# Mutating a nanobody against an antibiotic biosynthesis monooxygenase

The target is an antibiotic biosynthesis monooxygenase from the Terrabacteria group.

Target sequence: MGFRRAPLNDLYTHGRWVVKEGAQEKLRAAWQEFAEWTSENVPGAIPGQARLLEDLDDPRVFYSFGPWESLEAIAAWRANPGFQERIGRIREVLDSVETHTLRTVVAR

Starting nanobody, numbered sequentially along the chain: QVQLVESGGGLVRTGGSLRLSCAASGSSFSLQDMKWYRQAPGLQREWIATISMIGKTEYASSVEGRFTGSRENEETVYLYLNNLEPEDTAVYYCEVYDPFYDKTYWGQGTQVTVSS

Computed backbone of the complex, before any changes:
Amino acid sequence: MGFRRAPLNDLYTHGRWVVKEGAQEKLRAAWQEFAEWTSENVPGAIPGQARLLEDLDDPRVFYSFGPWESLEAIAAWRANPGFQERIGRIREVLDSVETHTLRTVVAR
Amino acid sequence: QVQLVESGGGLVRTGGSLRLSCAASGSSFSLQDMKWYRQAPGLQREWIATISMIGKTEYASSVEGRFTGSRENEETVYLYLNNLEPEDTAVYYCEVYDPFYDKTYWGQGTQVTVSS
């Protein structure tokens, strides 16, 4: 029995971003540009569905999710010179980051 | 910060086999390419195998057909060393490139010694 929603994406990249004190707006701006660039320039990035979420329990923590068509697309993204340029700007405003590559195992 | 721990090295006779493992922790990306290198005394570090995030394996010609890489999970890979020869004596390292930090990390290495 299938679900009634549109098919959900199979693969996601996910990040937990801890910003330097006071750097929330800088992360939001840099991440937005990075996501827009990714959508426009990286084959296999699924447009319009990337999210950066604020942790309401901790004002220095953000979570991101971005859907992808394939592992090959994620690998190409990480290898793109534009990735390094943009990640470099984001790195400057972080205390730490942890990211994951996730596959959907339940969809509704 | 990525930490890499190699294990499984030891002393083995010519023709023997070993299984090396590498476990990565603290990586910015949990699923990533993991590579094996080795360094024999007096020589430069030599790439020998890649276990890619997409499931591909690649080998240097010097070990192809004798060594096999595999991925156990997001953080751990193996390198199976078969039909070992004295020339395979080296410290074996695993290596991870973290594209978020644009930085390459190495383990401390595991010694493989192949006796005649």
């Amino acid at each position: 029995m299938g679900f009634r929603r549109a098919p959900l994406n199979d693969l996601y990249t996910h990040g937990r971003w801890v910003v330097k004190e006071g750097a929330q707006e800088k992360l939001r701006a840099a991440w937005q540009e990075f996501a827009e660039w990714t959508s426009e320039n990286v084959p296999g990035a699924i447009p319009g569905q990337a999210r950066l979420l604020e942790d309401l329990d901790d004002p220095r923590v953000f979570y991101s999710f971005g859907p992808w068509e394939s592992l090959e697309a994620i690998a190409a993204w990480r290898a793109n010179p534009g990735f390094q340029e943009r990640i470099g700007r984001i790195r400057e405003v972080l205390d730490s980051v942890e990211t994951h590559t996730l596959r959907t195992v339940v969809a509704r | 910060q990525v930490q890499l721990v190699e294990s499984g090295g030891g002393l083995v006779r010519t023709g023997g086999s070993l299984r090396l493992s590498c476990a990565a922790s603290g990586s910015s990306f949990s699923l990533q390419d993991m590579k094996w290198y080795r360094q024999a005394p007096g020589l430069q570090r030599e790439w020998i195998a890649t276990i890619s995030m997409i499931g591909k394996t690649e080998y240097a010609s010097s070990v192809e057909g004798r060594f096999t890489g595999s991925r156990e999970n997001e953080e751990t890979v193996y390198l199976y060393l078969n039909n070992l020869e004295p020339e395979d004596t080296a410290v074996y390292y695993c290596e991870v490139y973290d594209p978020f930090y644009d930085k390459t990390y190495w383990g401390q290495g595991t010694q493989v010694t192949v006796s005649s």

All structures and binding changes here come from a computational model's assessment of each variant's interface, and none is measured.

## The three loops and their target contacts

The first step is D102W, in the nanobody's CDR3 loop, where Asp102 rests against Gln84 on a target helix. The mutation is expected to hurt, so the starting design remains the parent. The variant cannot be placed reliably on the target, which leaves the cause open.

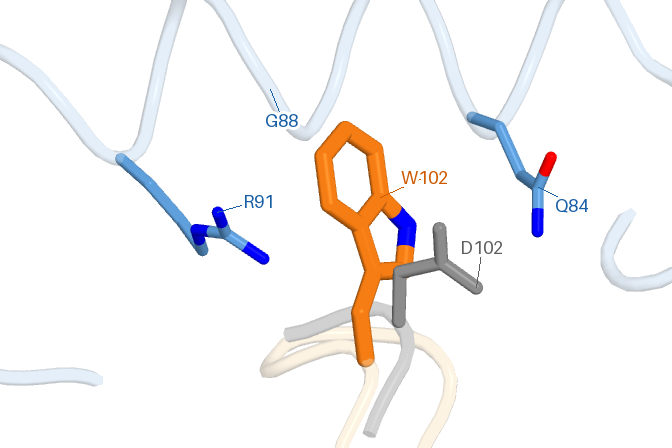
D102W beside target Gln84, Gly88 and Arg91, with the old side chain in gray, the new one in orange and target residues in blue. Throughout, dashed lines are the polar contacts of just the one model drawn; the description keeps to bonds found in a majority of the models.

I54E changes CDR2, where Ile54 lies against target Leu71 and Glu72. The modelled interaction gets much weaker. No dependable structure emerges, but glutamate would plausibly give up hydrophobic contact with the leucine while bringing a negative charge up to another one.

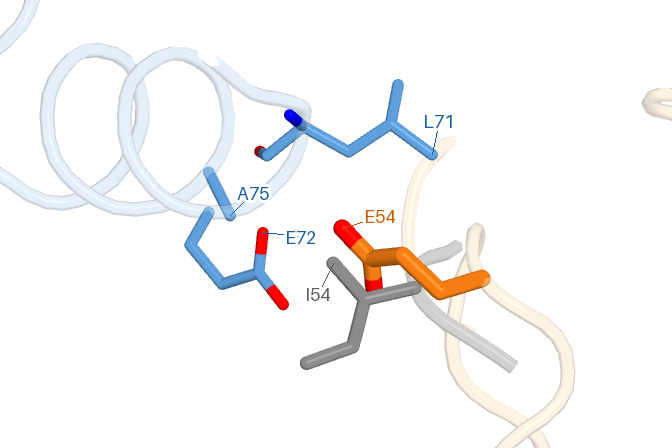
I54E overlaid on the parent's pose, with target Leu71, Glu72 and Ala75.

In CDR1, F29I replaces a ring that touches target Arg78, Phe83 and Thr99. This is expected to reduce affinity. The new contacts are uncertain, though a shorter, branched isoleucine may be unable to span the same surface.

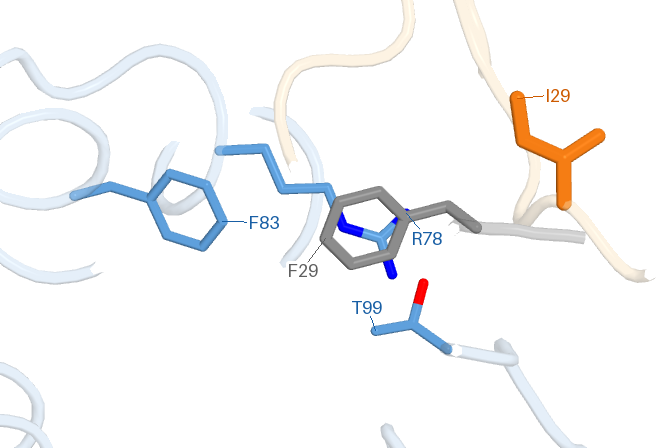
F29I with target Arg78, Phe83 and Thr99.

Next door, S28G removes the side chain of Ser28, whose backbone hydrogen-bonds to Thr99 on a target strand. The modelled interaction gets stronger, and this variant becomes the parent. Gly28 only grazes target Val97, Glu98 and Thr99, but the nanobody's Ser30 now settles against Thr99. Glycine allows backbone angles that other residues disfavor, so the benefit may come from letting the loop reseat itself.

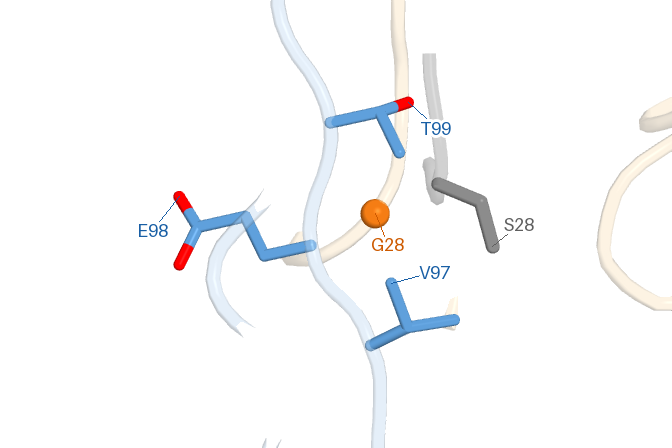
S28G with target Val97, Glu98 and Thr99.

## CDR3 between helix and strand

D102W is now made on the parent carrying Gly28, in which Asp102 still leans on target Gln84. It is expected to hurt badly. Trp102 hydrogen-bonds to Gln84 and covers target Gly88 and Arg91. However, the nanobody's Tyr97 and the backbone of its Pro99 lose their bonds to Gln84, and its Phe100 leaves target Trp77. In this setting, the bulky indole seems to make its contacts at its neighbors' expense.

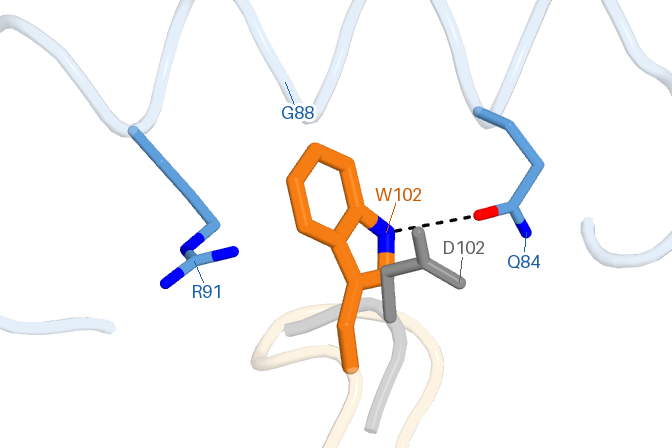
D102W with target Gln84, Gly88 and Arg91.

Y101F takes the hydroxyl off Tyr101, which lies against target Arg91 and Val97 and hydrogen-bonds to the Val97 backbone. Predicted affinity falls. Phe101 still touches Val97, but the hydrogen bond and the Arg91 contact are gone. This suggests that a polar link to the target strand matters at this position.

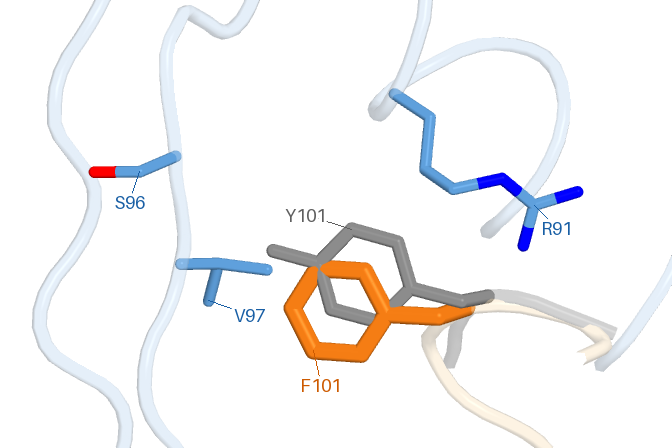
Y101F with target Arg91, Ser96 and Val97.

G28R/P99D alters CDR1 and CDR3 together. Gly28 skims the target strand, while Pro99 sits against target Arg78 and Phe83 and bonds through its backbone to Gln84. The pair is expected to reduce affinity sharply. With no trustworthy pose, the cause is unclear: arginine might crowd CDR1, or aspartate might loosen CDR3 and put a charge against an aromatic surface.

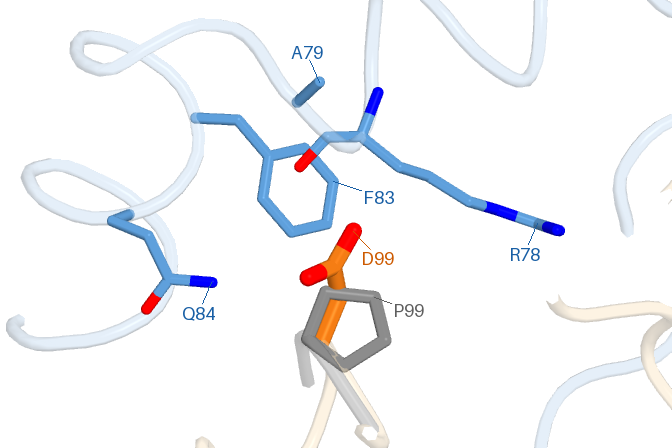
P99D overlaid on the parent's pose, with target Arg78, Ala79, Phe83 and Gln84.

F100H exchanges one ring for another. The nanobody's Phe100 nestles among target Trp77, Phe83, Ile87 and Thr99, with its backbone bonded to Arg91. A much weaker modelled interaction results, and the variant's placement is uncertain. Histidine is smaller and more polar, so it probably fills this largely hydrophobic pocket less well and costs more to remove from water.

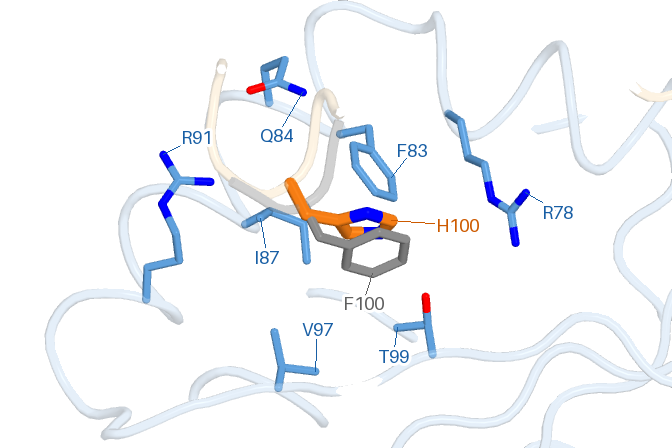
F100H overlaid on the parent's pose, with target residues including Phe83, Ile87, Arg91 and Thr99.

## The target strand and the helix around Gln84

S30N/Y101N changes residues that both face the target strand. Ser30 hydrogen-bonds to target Arg78 and Thr101, including the latter's backbone, and touches Thr99 and His100. Tyr101 contacts target Arg91 and Val97 and bonds to the Val97 backbone. Together the mutations are expected to enhance affinity, and both are carried forward.

Asn30 trades the Arg78 bond for one to Thr99 and keeps the other strand contacts, while Asn101 preserves the backbone bond that phenylalanine could not make. CDR3 also shifts its contacts: Tyr97 and Pro99 give up their bonds to target Gln84, Pro99 leaves target Arg78, and both Asp102 and the Pro99 backbone engage target Arg91. A better polar fit along the strand may explain the gain, but neither mutation can be credited alone.

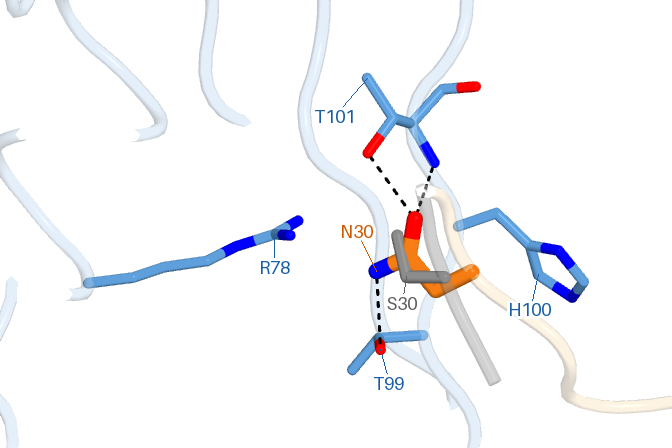
S30N with target Arg78, Thr99, His100 and Thr101.

On this new parent, D102W replaces an aspartate that now rests on target Arg91. The mutation is expected to help, and it joins the parent. Trp102 again hydrogen-bonds to target Gln84 and lies over Gly88 and Arg91, at the cost of the bond between the nanobody's Pro99 backbone and Arg91.

The tryptophan makes the same contacts as when it was strongly disfavored, so the difference probably lies in its surroundings. The nanobody's Tyr97 and Pro99 have already released Gln84, and its Phe100 now stays on target Trp77. A rejected mutation can be worth revisiting once its neighbors change.

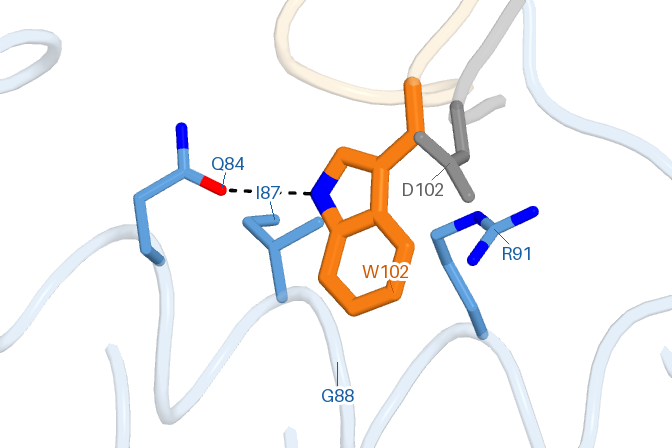
D102W with target Gln84, Ile87, Gly88 and Arg91.

## The helix from Leu71 to Arg78

I54G/W102S shrinks both Ile54, which sits on target Leu71 and Glu72, and Trp102, which spans target Gln84, Gly88 and Arg91. The modelled interaction weakens greatly. Gly54 and Ser102 hardly reach the target, and a new salt bridge from the nanobody's Lys56 to target Glu72 does not make up the difference. Lost packing is the likely cause, though each site's share is unknown.

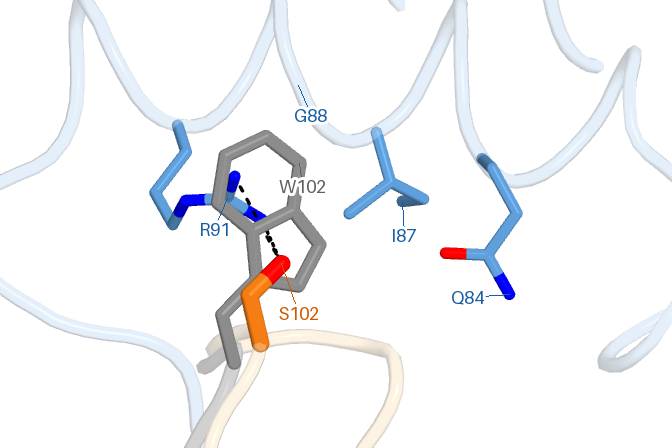
W102S with target Gln84, Ile87, Gly88 and Arg91.

M53F puts a ring in CDR2, where Met53 lies along target Ile74, Ala75 and Arg78. A large drop in affinity is expected. Phe53 keeps Ile74 and Ala75 and picks up target Leu71, but loses Arg78. Both side chains are hydrophobic, so shape may decide the matter: flexible methionine can follow a helix surface in ways a rigid ring cannot.

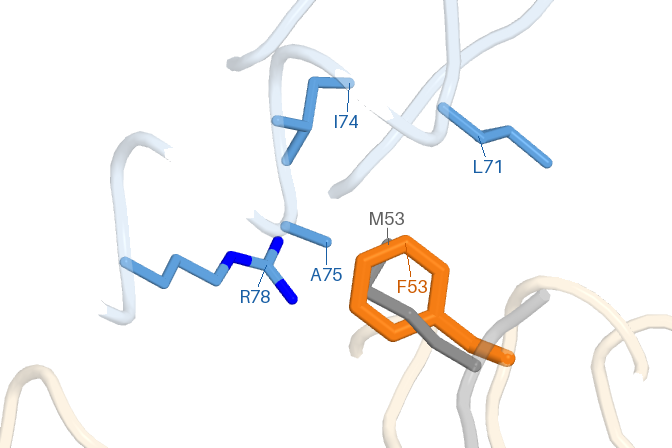
M53F with target Leu71, Ile74, Ala75 and Arg78.

L31Q changes a CDR1 leucine that touches target Leu71 and bonds through its backbone to Arg78. It is expected to hurt considerably. The model settles on no clear arrangement, but a polar amide is probably a poor substitute in a contact between leucines.

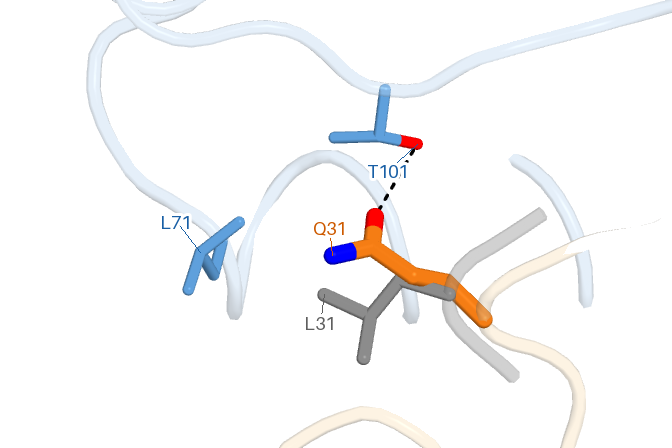
L31Q with target Leu71 and Thr101.

## CDR1 along the strand

N30Q/W102Q introduces glutamine at two sites. Asn30 hydrogen-bonds to target Thr99 and Thr101 and touches His100, while Trp102 bonds to target Gln84 and covers Gly88 and Arg91. The modelled interaction gets weaker. Gln30 bonds to target Arg78 and Thr99 but lets go of His100 and Thr101. Gln102 bonds to target Arg91 and the Gln84 backbone and touches Ile87, while the nanobody's Phe100 loses its backbone bond to Arg91. Either site could contribute to the decline.

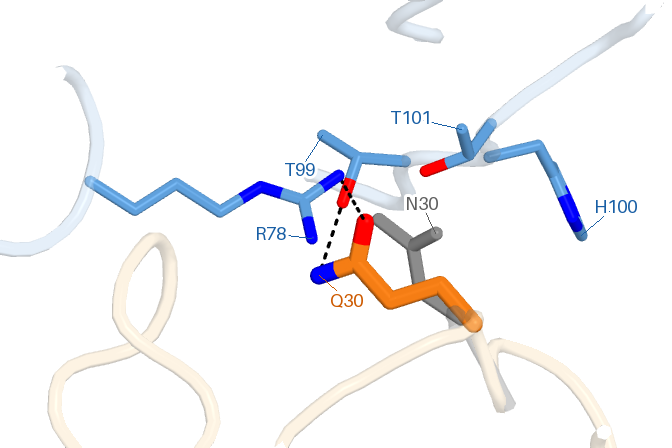
N30Q with target Arg78, Thr99, His100 and Thr101.

The next step makes N30Q alone, altering the asparagine that lies along target Thr99, His100 and Thr101 while leaving Trp102 in place. This too is expected to reduce affinity. Gln30 again reaches Arg78 and Thr99 at the expense of His100 and Thr101. The amide group is unchanged, so the extra methylene likely carries it past the position that suits the strand.

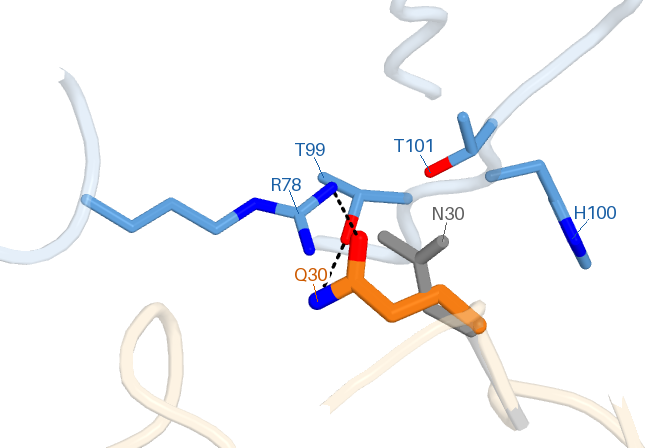
N30Q beside target Arg78, Thr99, His100 and Thr101.

## In and around the Phe83 pocket

P99V/W102D replaces Pro99, which touches target Phe83, and restores aspartate where Trp102 meets target Gln84, Gly88 and Arg91. The combination is expected to hurt. Val99 keeps the Phe83 contact and adds a backbone bond to Arg91, whereas Asp102 touches only Arg91. The contacts point to the missing indole as the likelier cause, although valine is not tested separately.

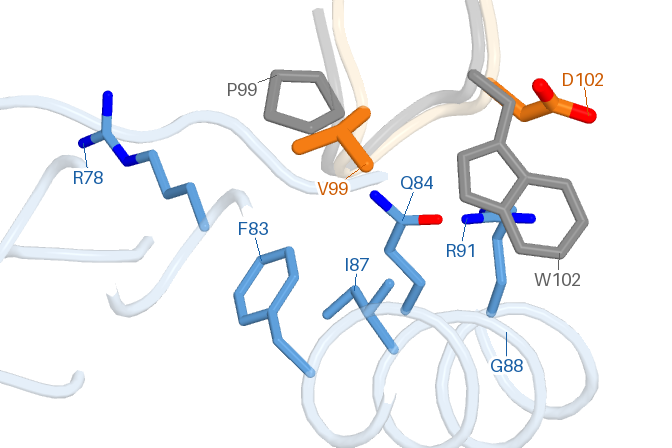
P99V/W102D with target Arg78, Phe83, Gln84, Ile87, Gly88 and Arg91.

L31R/F100I changes Leu31, beside target Leu71, and Phe100, now surrounded by target Trp17, Trp77, Phe83, Ile87 and Thr99. The modelled interaction becomes far weaker, with no reliable pose to inspect. A charge at the leucine contact and a pocket deprived of its aromatic ring are both plausible causes.

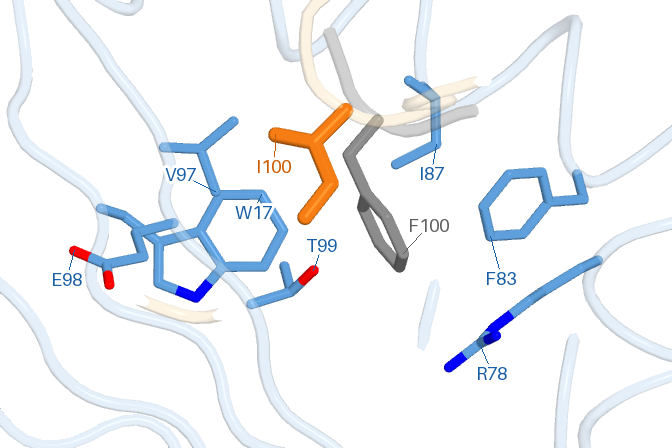
F100I overlaid on the parent's pose, with target residues including Trp17, Phe83, Ile87 and Thr99.

Y97F removes the hydroxyl from the nanobody's Tyr97, which in this parent only brushes target Gln84. It is expected to reduce affinity greatly. The variant's pose is unresolved, and so faint a contact does not explain the result. The hydroxyl might help hold CDR3 in shape, but that is conjecture.

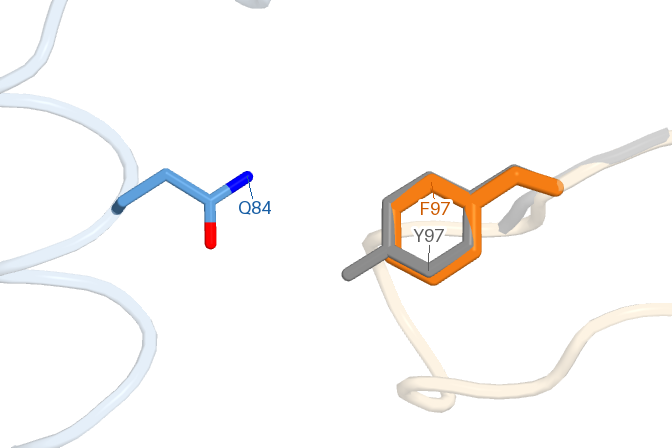
Y97F overlaid on the parent's pose, with target Gln84.

W102L puts leucine in place of the indole that bonds to target Gln84 and lies across Gly88 and Arg91. Predicted binding weakens. Leu102 retains only the Arg91 contact, suggesting that hydrophobicity alone is insufficient and that this parent benefits from tryptophan's breadth and its ring NH.

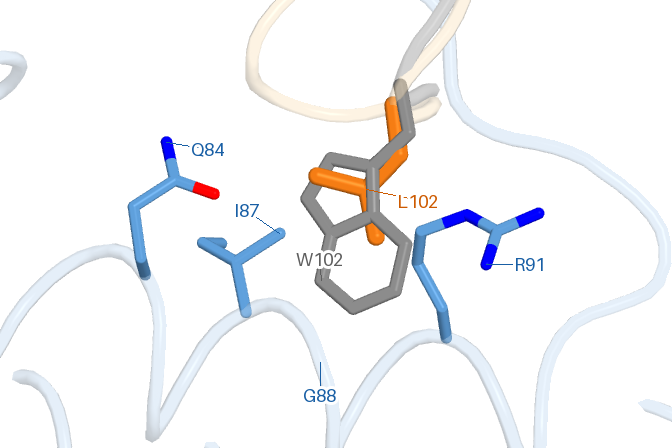
W102L with target Gln84, Ile87, Gly88 and Arg91.

## The interface as a whole

The best design carries S28G/S30N/Y101N/D102W. Its interface is predicted with confidence, and its modelled interaction is far stronger than that of the starting nanobody.

Its sequence is: QVQLVESGGGLVRTGGSLRLSCAASGSGFNLQDMKWYRQAPGLQREWIATISMIGKTEYASSVEGRFTGSRENEETVYLYLNNLEPEDTAVYYCEVYDPFNWKTYWGQGTQVTVSS

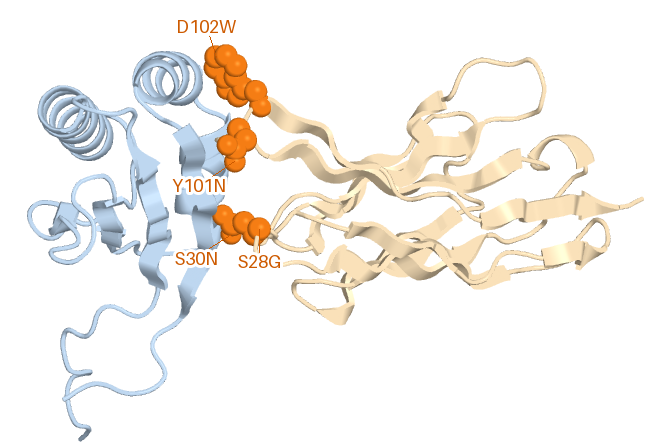
The whole final complex, with the target in pale blue, the nanobody in pale orange and the side chains that differ from the start as orange spheres.

The predictions favor a binder that places Phe100 in the pocket formed by target Trp17, Trp77, Phe83, Ile87 and Thr99. They also favor aliphatic side chains against the target helix from Leu71 to Arg78, supplied by the binder's Leu31, Ile54 and flexible Met53.

Along the target strand, the preference is for well-placed polar groups: Asn30 bonding to target Thr99 and Thr101, and Asn101 bonding to the target's Val97 backbone. Glycine at binder position 28 appears to help CDR1 settle there. Across target Gln84, Gly88 and Arg91, the broad ring of Trp102 is favored, but only once S30N/Y101N is present.

The predictions argue against polar or charged replacements at binder positions 31, 54 and 100, a rigid ring at 53, a longer amide at 30 and loss of side-chain hydrogen bonding at 101. They also favor keeping the binder's Phe29 and Tyr97, even though neither is a main contact in the final interface.